Biochemist: The site on this KTSC domain-containing protein from Enterobacterales is mostly polar: arginines, small hydroxyl-bearing side chains and glycine-rich loop backbone. How does a binder compete with water for such a surface?

The target sequence is: MERYKNLGGTSGVVCYEIAGDAITVEFQDGSAYLYNSMKPGLRAVQQMQQLASTGRGLNSFINTRVRKNYARKLR

The starting minibinder, 79 residues long, is: NNLNEEAEKEYSPEEVIEIAKKLVITARKVVKKKGLPDTDETIAEIFLDLLGNKYKKIVDKYTELFLKLIFFLAKREVD

Predicted structure:
């Protein structure tokens, strides 16, 4: 996994892994979720991949637009 | 979180605005400290992080549009 930059210092996202049309996101509480073209959909995943690489806005995007629409809870 | 009172509490509209006002003040300080763009968009992004960290129930209750409305109403009252 790649470390999230957390440029604002306020995000609950710790790290992420980009793989094709998917992203895995790990949070500070140790939970991790898979997002893909099925859930929440390719457009949302592409935005998440961009925000993850940038290092800000990923957590707020998840909390407001993606919500619980993940493909699978990994842990 | 078996005993997270904030996660189970219902907040009145007045309580939500008061919470939001405090978080807008904090978000502005964070933006300045981290050298982030001093724009409403950036401040709102940080505000939503802070809200989600402690008041996730509020974030889960409202749509993105309404959360942005809360942000701007709180910002107006702080100004």
């Amino acid at each position: 996994m790649e470390r999230y930059k957390n440029l604002g210092g306020t995000s609950g996202v710790v790290c992420y892994e980009i793989a094709g049309d998917a992203i895995t996101v790990e949070f500070q509480d140790g939970s991790a979720y898979l997002y893909n073209s099925m859930k929440p959909g390719l457009r949302a995943v592409q935005q998440m991949q961009q925000l993850a690489s940038t290092g800000r806005g990923l957590n707020s995007f998840i909390n407001t637009r993606v919500r619980k629409n993940y493909a699978r809870k990994l842990r | 979180n078996n005993l997270n009172e904030e996660a189970e509490k219902e907040y009145s509209p007045e309580e939500v605005i008061e919470i939001a006002k405090k978080l807008v003040i904090t978000a502005r300080k964070v933006v300045k400290k981290k050298g982030l763009p001093d724009t409403d968009e950036t401040i709102a992004e940080i505000f939503l992080d802070l809200l989600g960290n402690k008041y996730k129930k509020i974030v889960d209750k409202y749509t993105e549009l309404f959360l942005k409305l809360i942000f701007f109403l709180a910002k107006r009252e702080v100004d």

Structural biologist: Every structure here is computed, and every verdict on binding is a prediction from a modelled interface, not a measurement. Each round edits the best design so far, the template, and is compared with it.

Biochemist: We begin with I46M and D49S in the binder's third helix. Ile46 and Asp49 both rest against target Thr10, and Asp49 hydrogen-bonds to it. What happens?

Structural biologist: The predicted effect is strongly negative, and no reliable bound arrangement emerges. Serine may be too short to replace the aspartate, but the two edits cannot be judged separately.

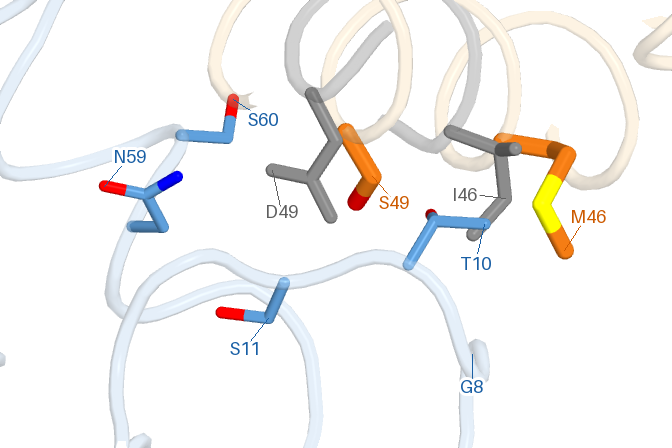
Binder edits I46M and D49S near target Thr10, Ser11 and Asn59, with old side chains in gray, new ones in orange and target residues in blue. Dashes in these pictures mark polar contacts in a single prediction; the text counts only contacts that most of the models share.

Biochemist: On the same helix, Glu45 lies against target Arg56 and Gly57, forming a salt bridge with the arginine and a hydrogen bond to the glycine's backbone. What about E45N?

Structural biologist: It is predicted to bind far more weakly, with no trustworthy placement. Asparagine can hydrogen-bond but is neutral, so the lost salt bridge is a likely cause.

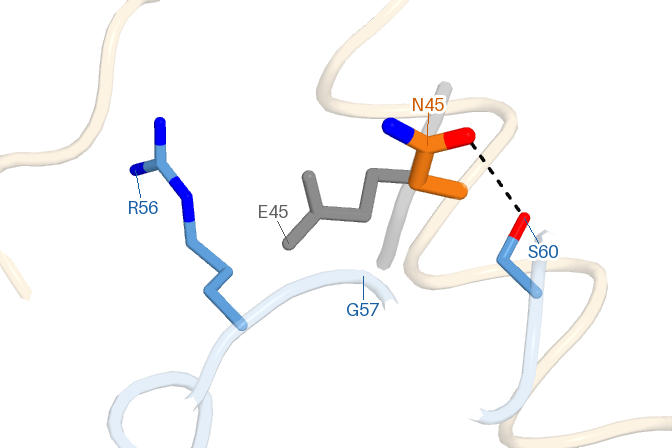
Binder edit E45N beside target Arg56, Gly57 and Ser60.

Biochemist: And E45Y, which offers target Arg56 an aromatic ring in place of that acid?

Structural biologist: The modelled interface deteriorates sharply, leaving the contacts uncertain. A ring can stack on arginine, but here that apparently cannot substitute for a negative charge.

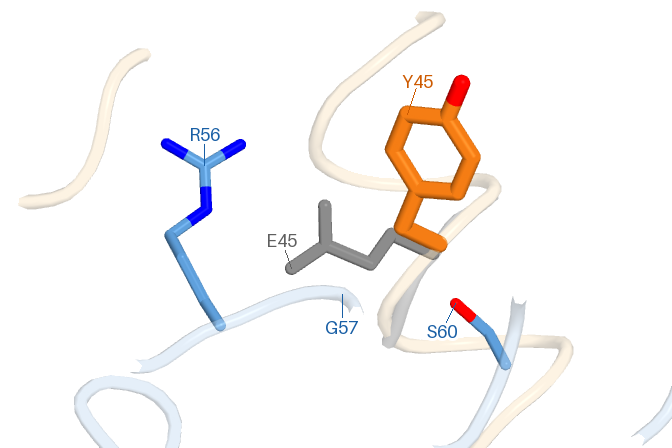
Binder edit E45Y, overlaid on the template's pose, near target Arg56, Gly57 and Ser60.

Biochemist: Next come T42E and E64Y. Binder Thr42, in helix 3, hydrogen-bonds to target Arg56. Binder Glu64, in helix 5, touches target Thr64 and forms a salt bridge with target Arg65.

Structural biologist: Together they have a large negative predicted effect, and the complex is poorly defined. Both replace a partner of a target arginine, so either could be responsible.

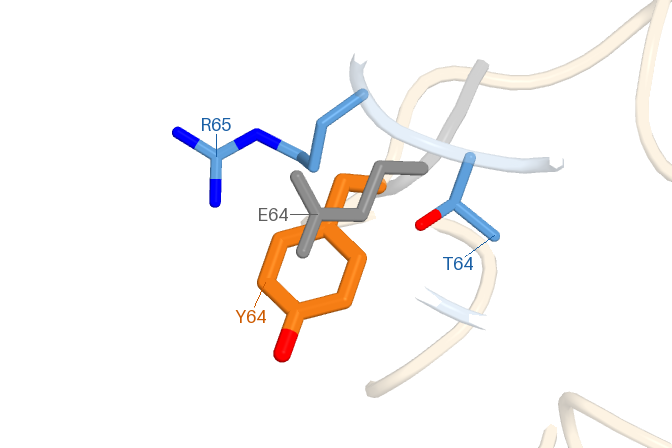
Binder edit E64Y beside target Thr64 and Arg65.

Biochemist: What does V59L do? In binder helix 4, Val59 sits against target Asn63, while its backbone hydrogen-bonds to target Arg67.

Structural biologist: The modelled interface improves, and this becomes the template. Leu59 keeps the same partners, so the contacts alone don't explain the gain. Its longer reach may fit Asn63 more snugly.

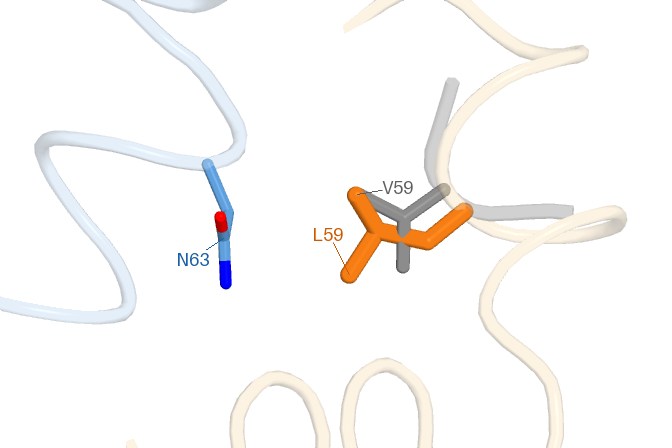
Binder edit V59L beside target Asn63.

Biochemist: Pro37, in a binder loop, only grazes target Arg56. How does P37D fare?

Structural biologist: Predicted binding is much weaker, and the binder has no dependable position. Although an acid could attract Arg56, proline's rigidity may be needed to shape this loop.

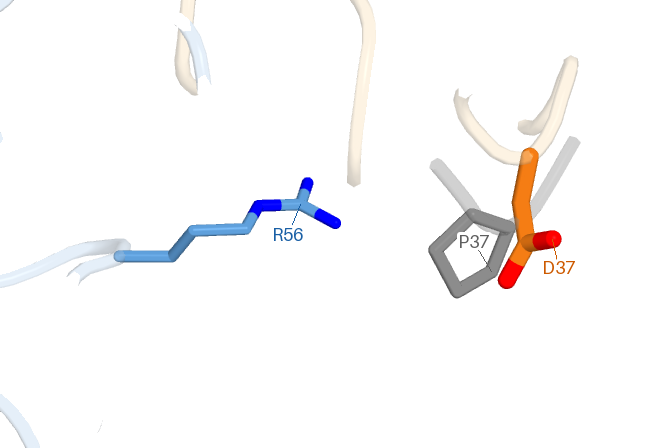
Binder edit P37D near target Arg56.

Biochemist: Then L67F, in binder helix 5, where Leu67 lightly brushes target Thr64 and Arg67?

Structural biologist: The predicted effect is heavily negative, with no clear binding mode. Such slight contacts explain little; perhaps the ring disturbs the binder's own packing.

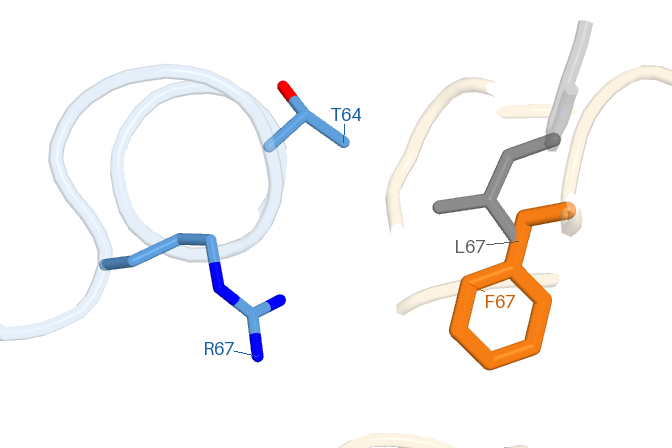
Binder edit L67F near target Thr64 and Arg67.

Biochemist: In binder helix 2, Val30 leans on target Thr10. What follows from V30Y?

Structural biologist: A large deterioration of the modelled interface. The new contacts cannot be trusted, but tyrosine is plausibly too bulky for the space beside this target loop.

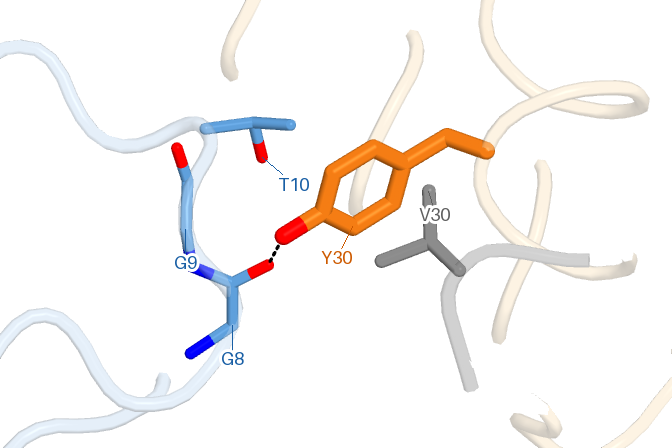
Binder edit V30Y beside target Gly8, Gly9 and Thr10.

Biochemist: This round pairs L36V with L59F. Binder loop residue Leu36 skims target Leu7, Gly8 and Arg56, and binder Leu59 meets target Asn63 and Arg67.

Structural biologist: The variant is predicted to bind much more weakly and finds no convincing fit. Phenylalanine might crowd Asn63, or valine might reshape the binder loop; the pair leaves that open.

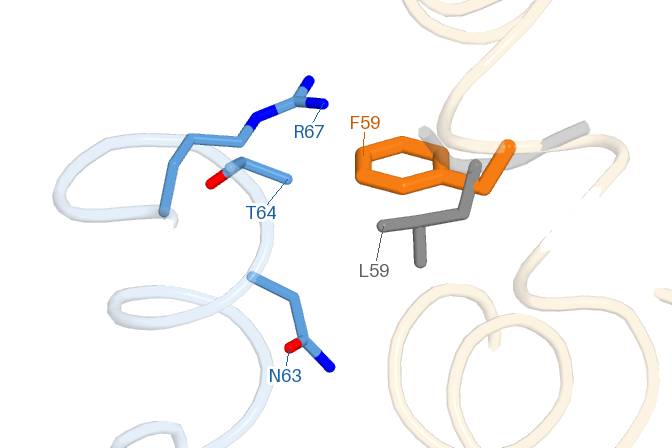
Binder edit L59F, overlaid on the template's pose, near target Asn63, Thr64 and Arg67.

Biochemist: Leu50, in binder helix 3, also presses against target Thr10. What about L50H?

Structural biologist: Predicted binding falls steeply, and the docking is uncertain. A polar, flat imidazole probably makes a poorer cover for the threonine than an aliphatic side chain does.

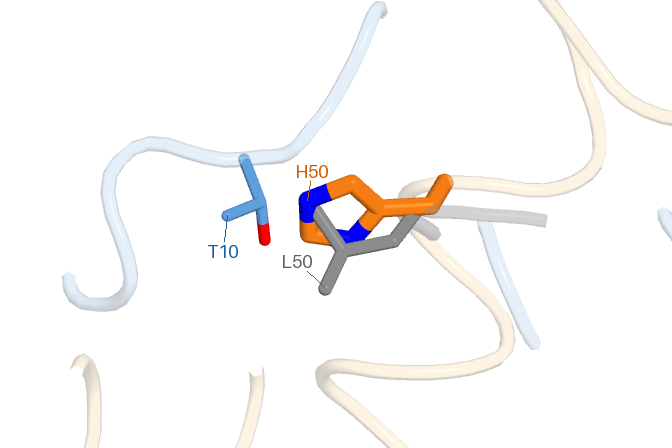
Binder edit L50H, overlaid on the template's pose, beside target Thr10.

Biochemist: Asp60, in binder helix 4, hydrogen-bonds through its backbone to target Arg67. What does D60W do?

Structural biologist: Its predicted effect is strongly negative, with no settled complex. Tryptophan has the same backbone groups, so I suspect the added bulk, or the loss of an acid near target Arg67 and Lys68.

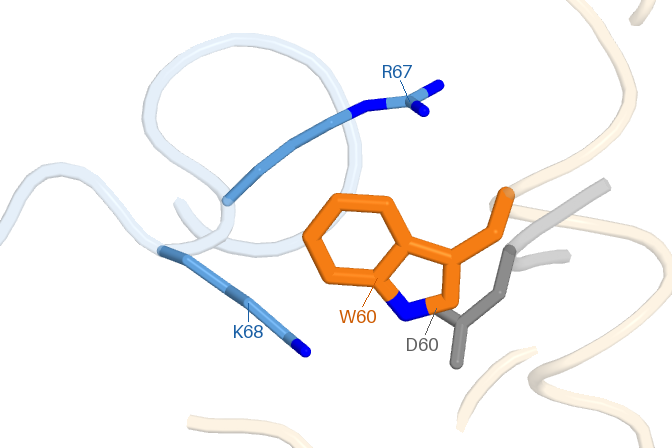
Binder edit D60W near target Arg67 and Lys68.

Biochemist: And N53Q? Asn53, in binder helix 3, hydrogen-bonds to the backbone of target Thr10.

Structural biologist: That design is predicted to bind more weakly. Gln53 still makes the bond, so the cost may lie in holding a longer, more flexible side chain in place.

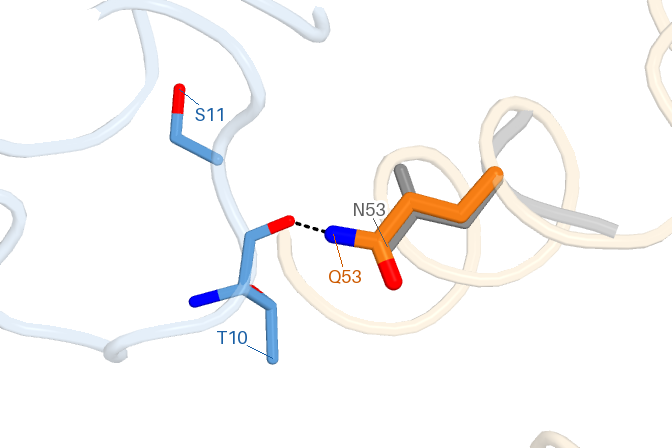
Binder edit N53Q beside target Thr10 and Ser11.

Biochemist: Now E45F with D60N. Binder Glu45 engages target Arg56 and Gly57, and binder Asp60 has that backbone bond to target Arg67.

Structural biologist: The modelled interface deteriorates greatly, and no contacts can be assigned with confidence. That fits the earlier losses of charge at binder position 45, though D60N removes another acid and may contribute.

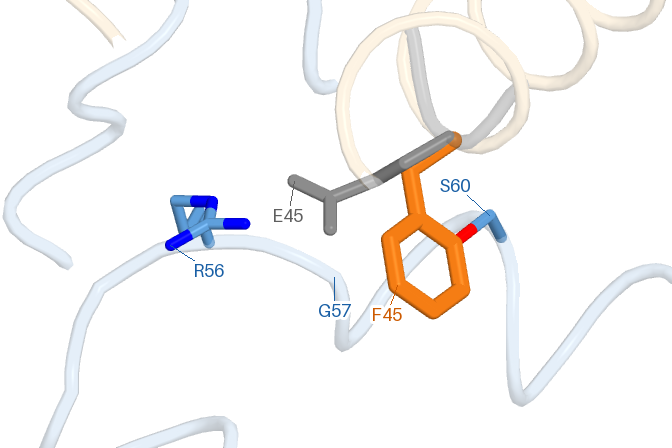
Binder edit E45F, overlaid on the template's pose, near target Arg56, Gly57 and Ser60.

Biochemist: Leu48, in binder helix 3, lies across Ser60 and Thr64 on a target helix. How does L48F fare?

Structural biologist: It is predicted to bind more tightly and becomes the template. Phe48 keeps both contacts, and its backbone gains a hydrogen bond to target Asn63. Elsewhere, binder Glu45 now touches target Ser60, and binder Asp60 forms a salt bridge with target Lys68, although binder Lys56 also comes near that positive charge. The broad ring probably seats better over the small target side chains.

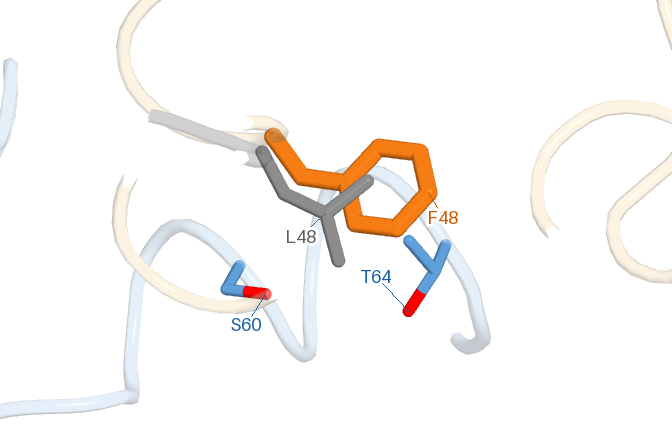
Binder edit L48F beside target Ser60 and Thr64.

Biochemist: What of L59K with L67N? Binder Leu59 contacts target Asn63 and Arg67, while binder Leu67 just reaches that arginine.

Structural biologist: The predicted effect is large and negative, and the binder's placement is unreliable. Trading two leucines for polar residues may weaken the interface or the binder's core, but neither edit is isolated.

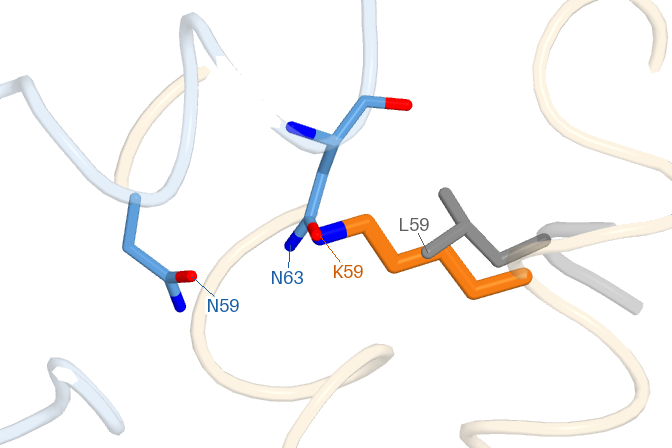
Binder edit L59K, overlaid on the template's pose, near target Asn59 and Asn63.

Biochemist: And L59M alone, replacing the same leucine against target Asn63?

Structural biologist: Much weaker binding is predicted. Met59 retains the Asn63 contact and the backbone bond to target Arg67, so the contacts don't account for it. Leucine's particular branched shape may matter more than length or hydrophobicity.

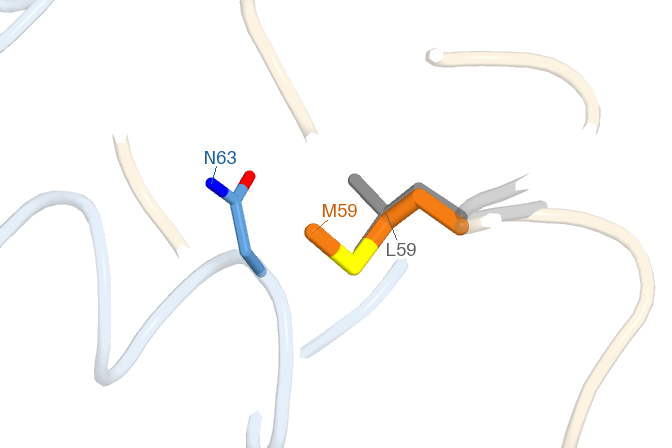
Binder edit L59M beside target Asn63.

Biochemist: Binder Glu45 now touches target Arg56, Gly57 and Ser60. What happens with E45A?

Structural biologist: The modelled interface deteriorates severely, leaving no credible bound geometry. A methyl group can supply neither the salt bridge nor the hydrogen bond, which again points to the carboxylate.

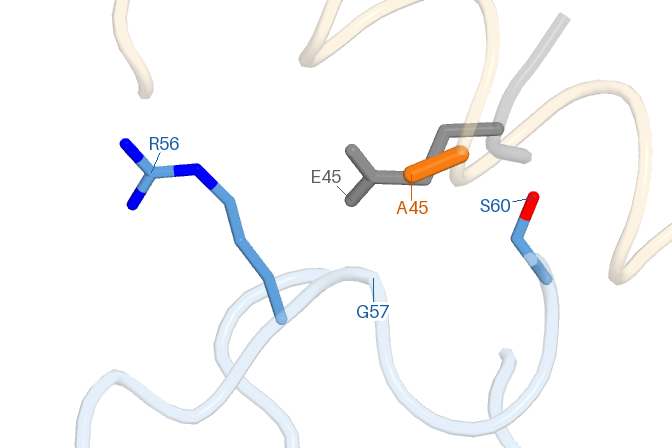
Binder edit E45A beside target Arg56, Gly57 and Ser60.

Biochemist: This round combines E45D and K68R. Binder Glu45 has those same partners, and binder Lys68, in helix 5, sits near the like charge of target Arg65.

Structural biologist: The predicted effect is positive, and both edits enter the template. Asp45 keeps the Arg56 salt bridge and hydrogen-bonds to target Ser60 instead of the Gly57 backbone. Binder Arg68 hydrogen-bonds to target Thr64. Binder Val30 and Thr42 gain packing against target Gly8 and Arg56 respectively, while binder Asp60 loses its bridge to target Lys68. The shorter acid may let the surfaces draw closer, but either edit could supply the gain.

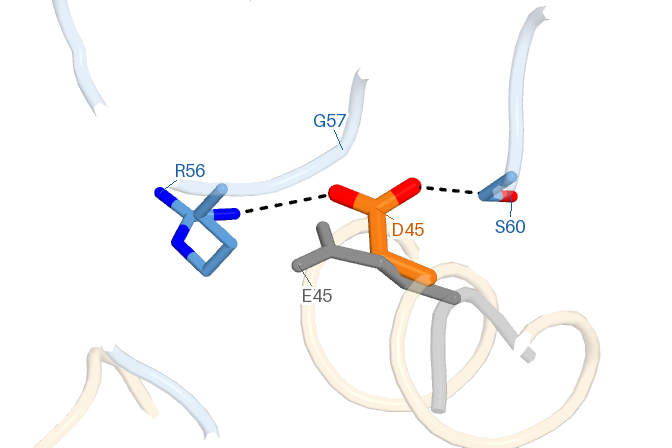
Binder edit E45D beside target Arg56, Gly57 and Ser60.

Biochemist: What about L50I, where binder Leu50 rests on target Thr10?

Structural biologist: Predicted binding is essentially unchanged, so the template stays. Ile50 still covers Thr10, though binder Asp49 loses a hydrogen bond to target Asn59. Unlike histidine, isoleucine seems to preserve the aliphatic surface that suits this spot.

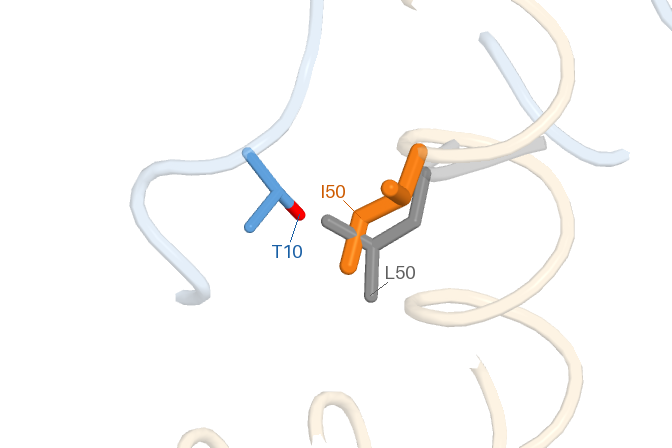
Binder edit L50I beside target Thr10.

Biochemist: Which design comes out best overall?

Structural biologist: The one carrying V59L, L48F, E45D and K68R. It is predicted to bind far more tightly than the start, and its interface is modelled with confidence.

Its sequence is: NNLNEEAEKEYSPEEVIEIAKKLVITARKVVKKKGLPDTDETIADIFFDLLGNKYKKILDKYTELFLRLIFFLAKREVD

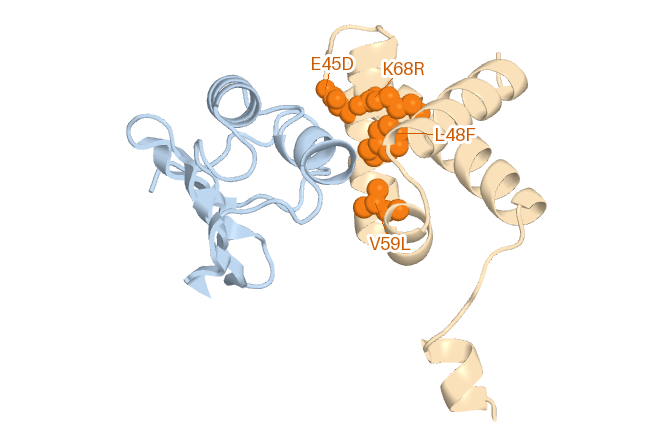
The whole final complex, with the target in pale blue, the binder in pale orange and side chains that differ from the start as orange spheres.

Biochemist: So what does this target want from a binder?

Structural biologist: At target Arg56, the predictions favor an acid at binder position 45, supported by binder Thr42. Every neutral replacement of that acid fares far worse, while aspartate's advantage over glutamate appears only alongside K68R.

Along the target helix, they favor hydrophobic side chains of particular shapes: phenylalanine at binder position 48 over target Ser60 and Thr64, and leucine at 59 against target Asn63. Binder Glu64 and Arg68 add polar links to target Arg65 and Thr64, and the backbones of binder Leu59 and Tyr62 hold target Arg67.

Around target Thr10, the favored design places aliphatic residues at binder positions 30, 46 and 50, with short polar side chains, Asp49 and Asn53, hydrogen-bonding to the target loop.

On the binder, the predictions argue against the aromatic replacements at 30, 60 and 67, histidine at 50, aspartate in place of Pro37, and the flexible substitutes Met59 and Gln53, even though those two keep their contacts.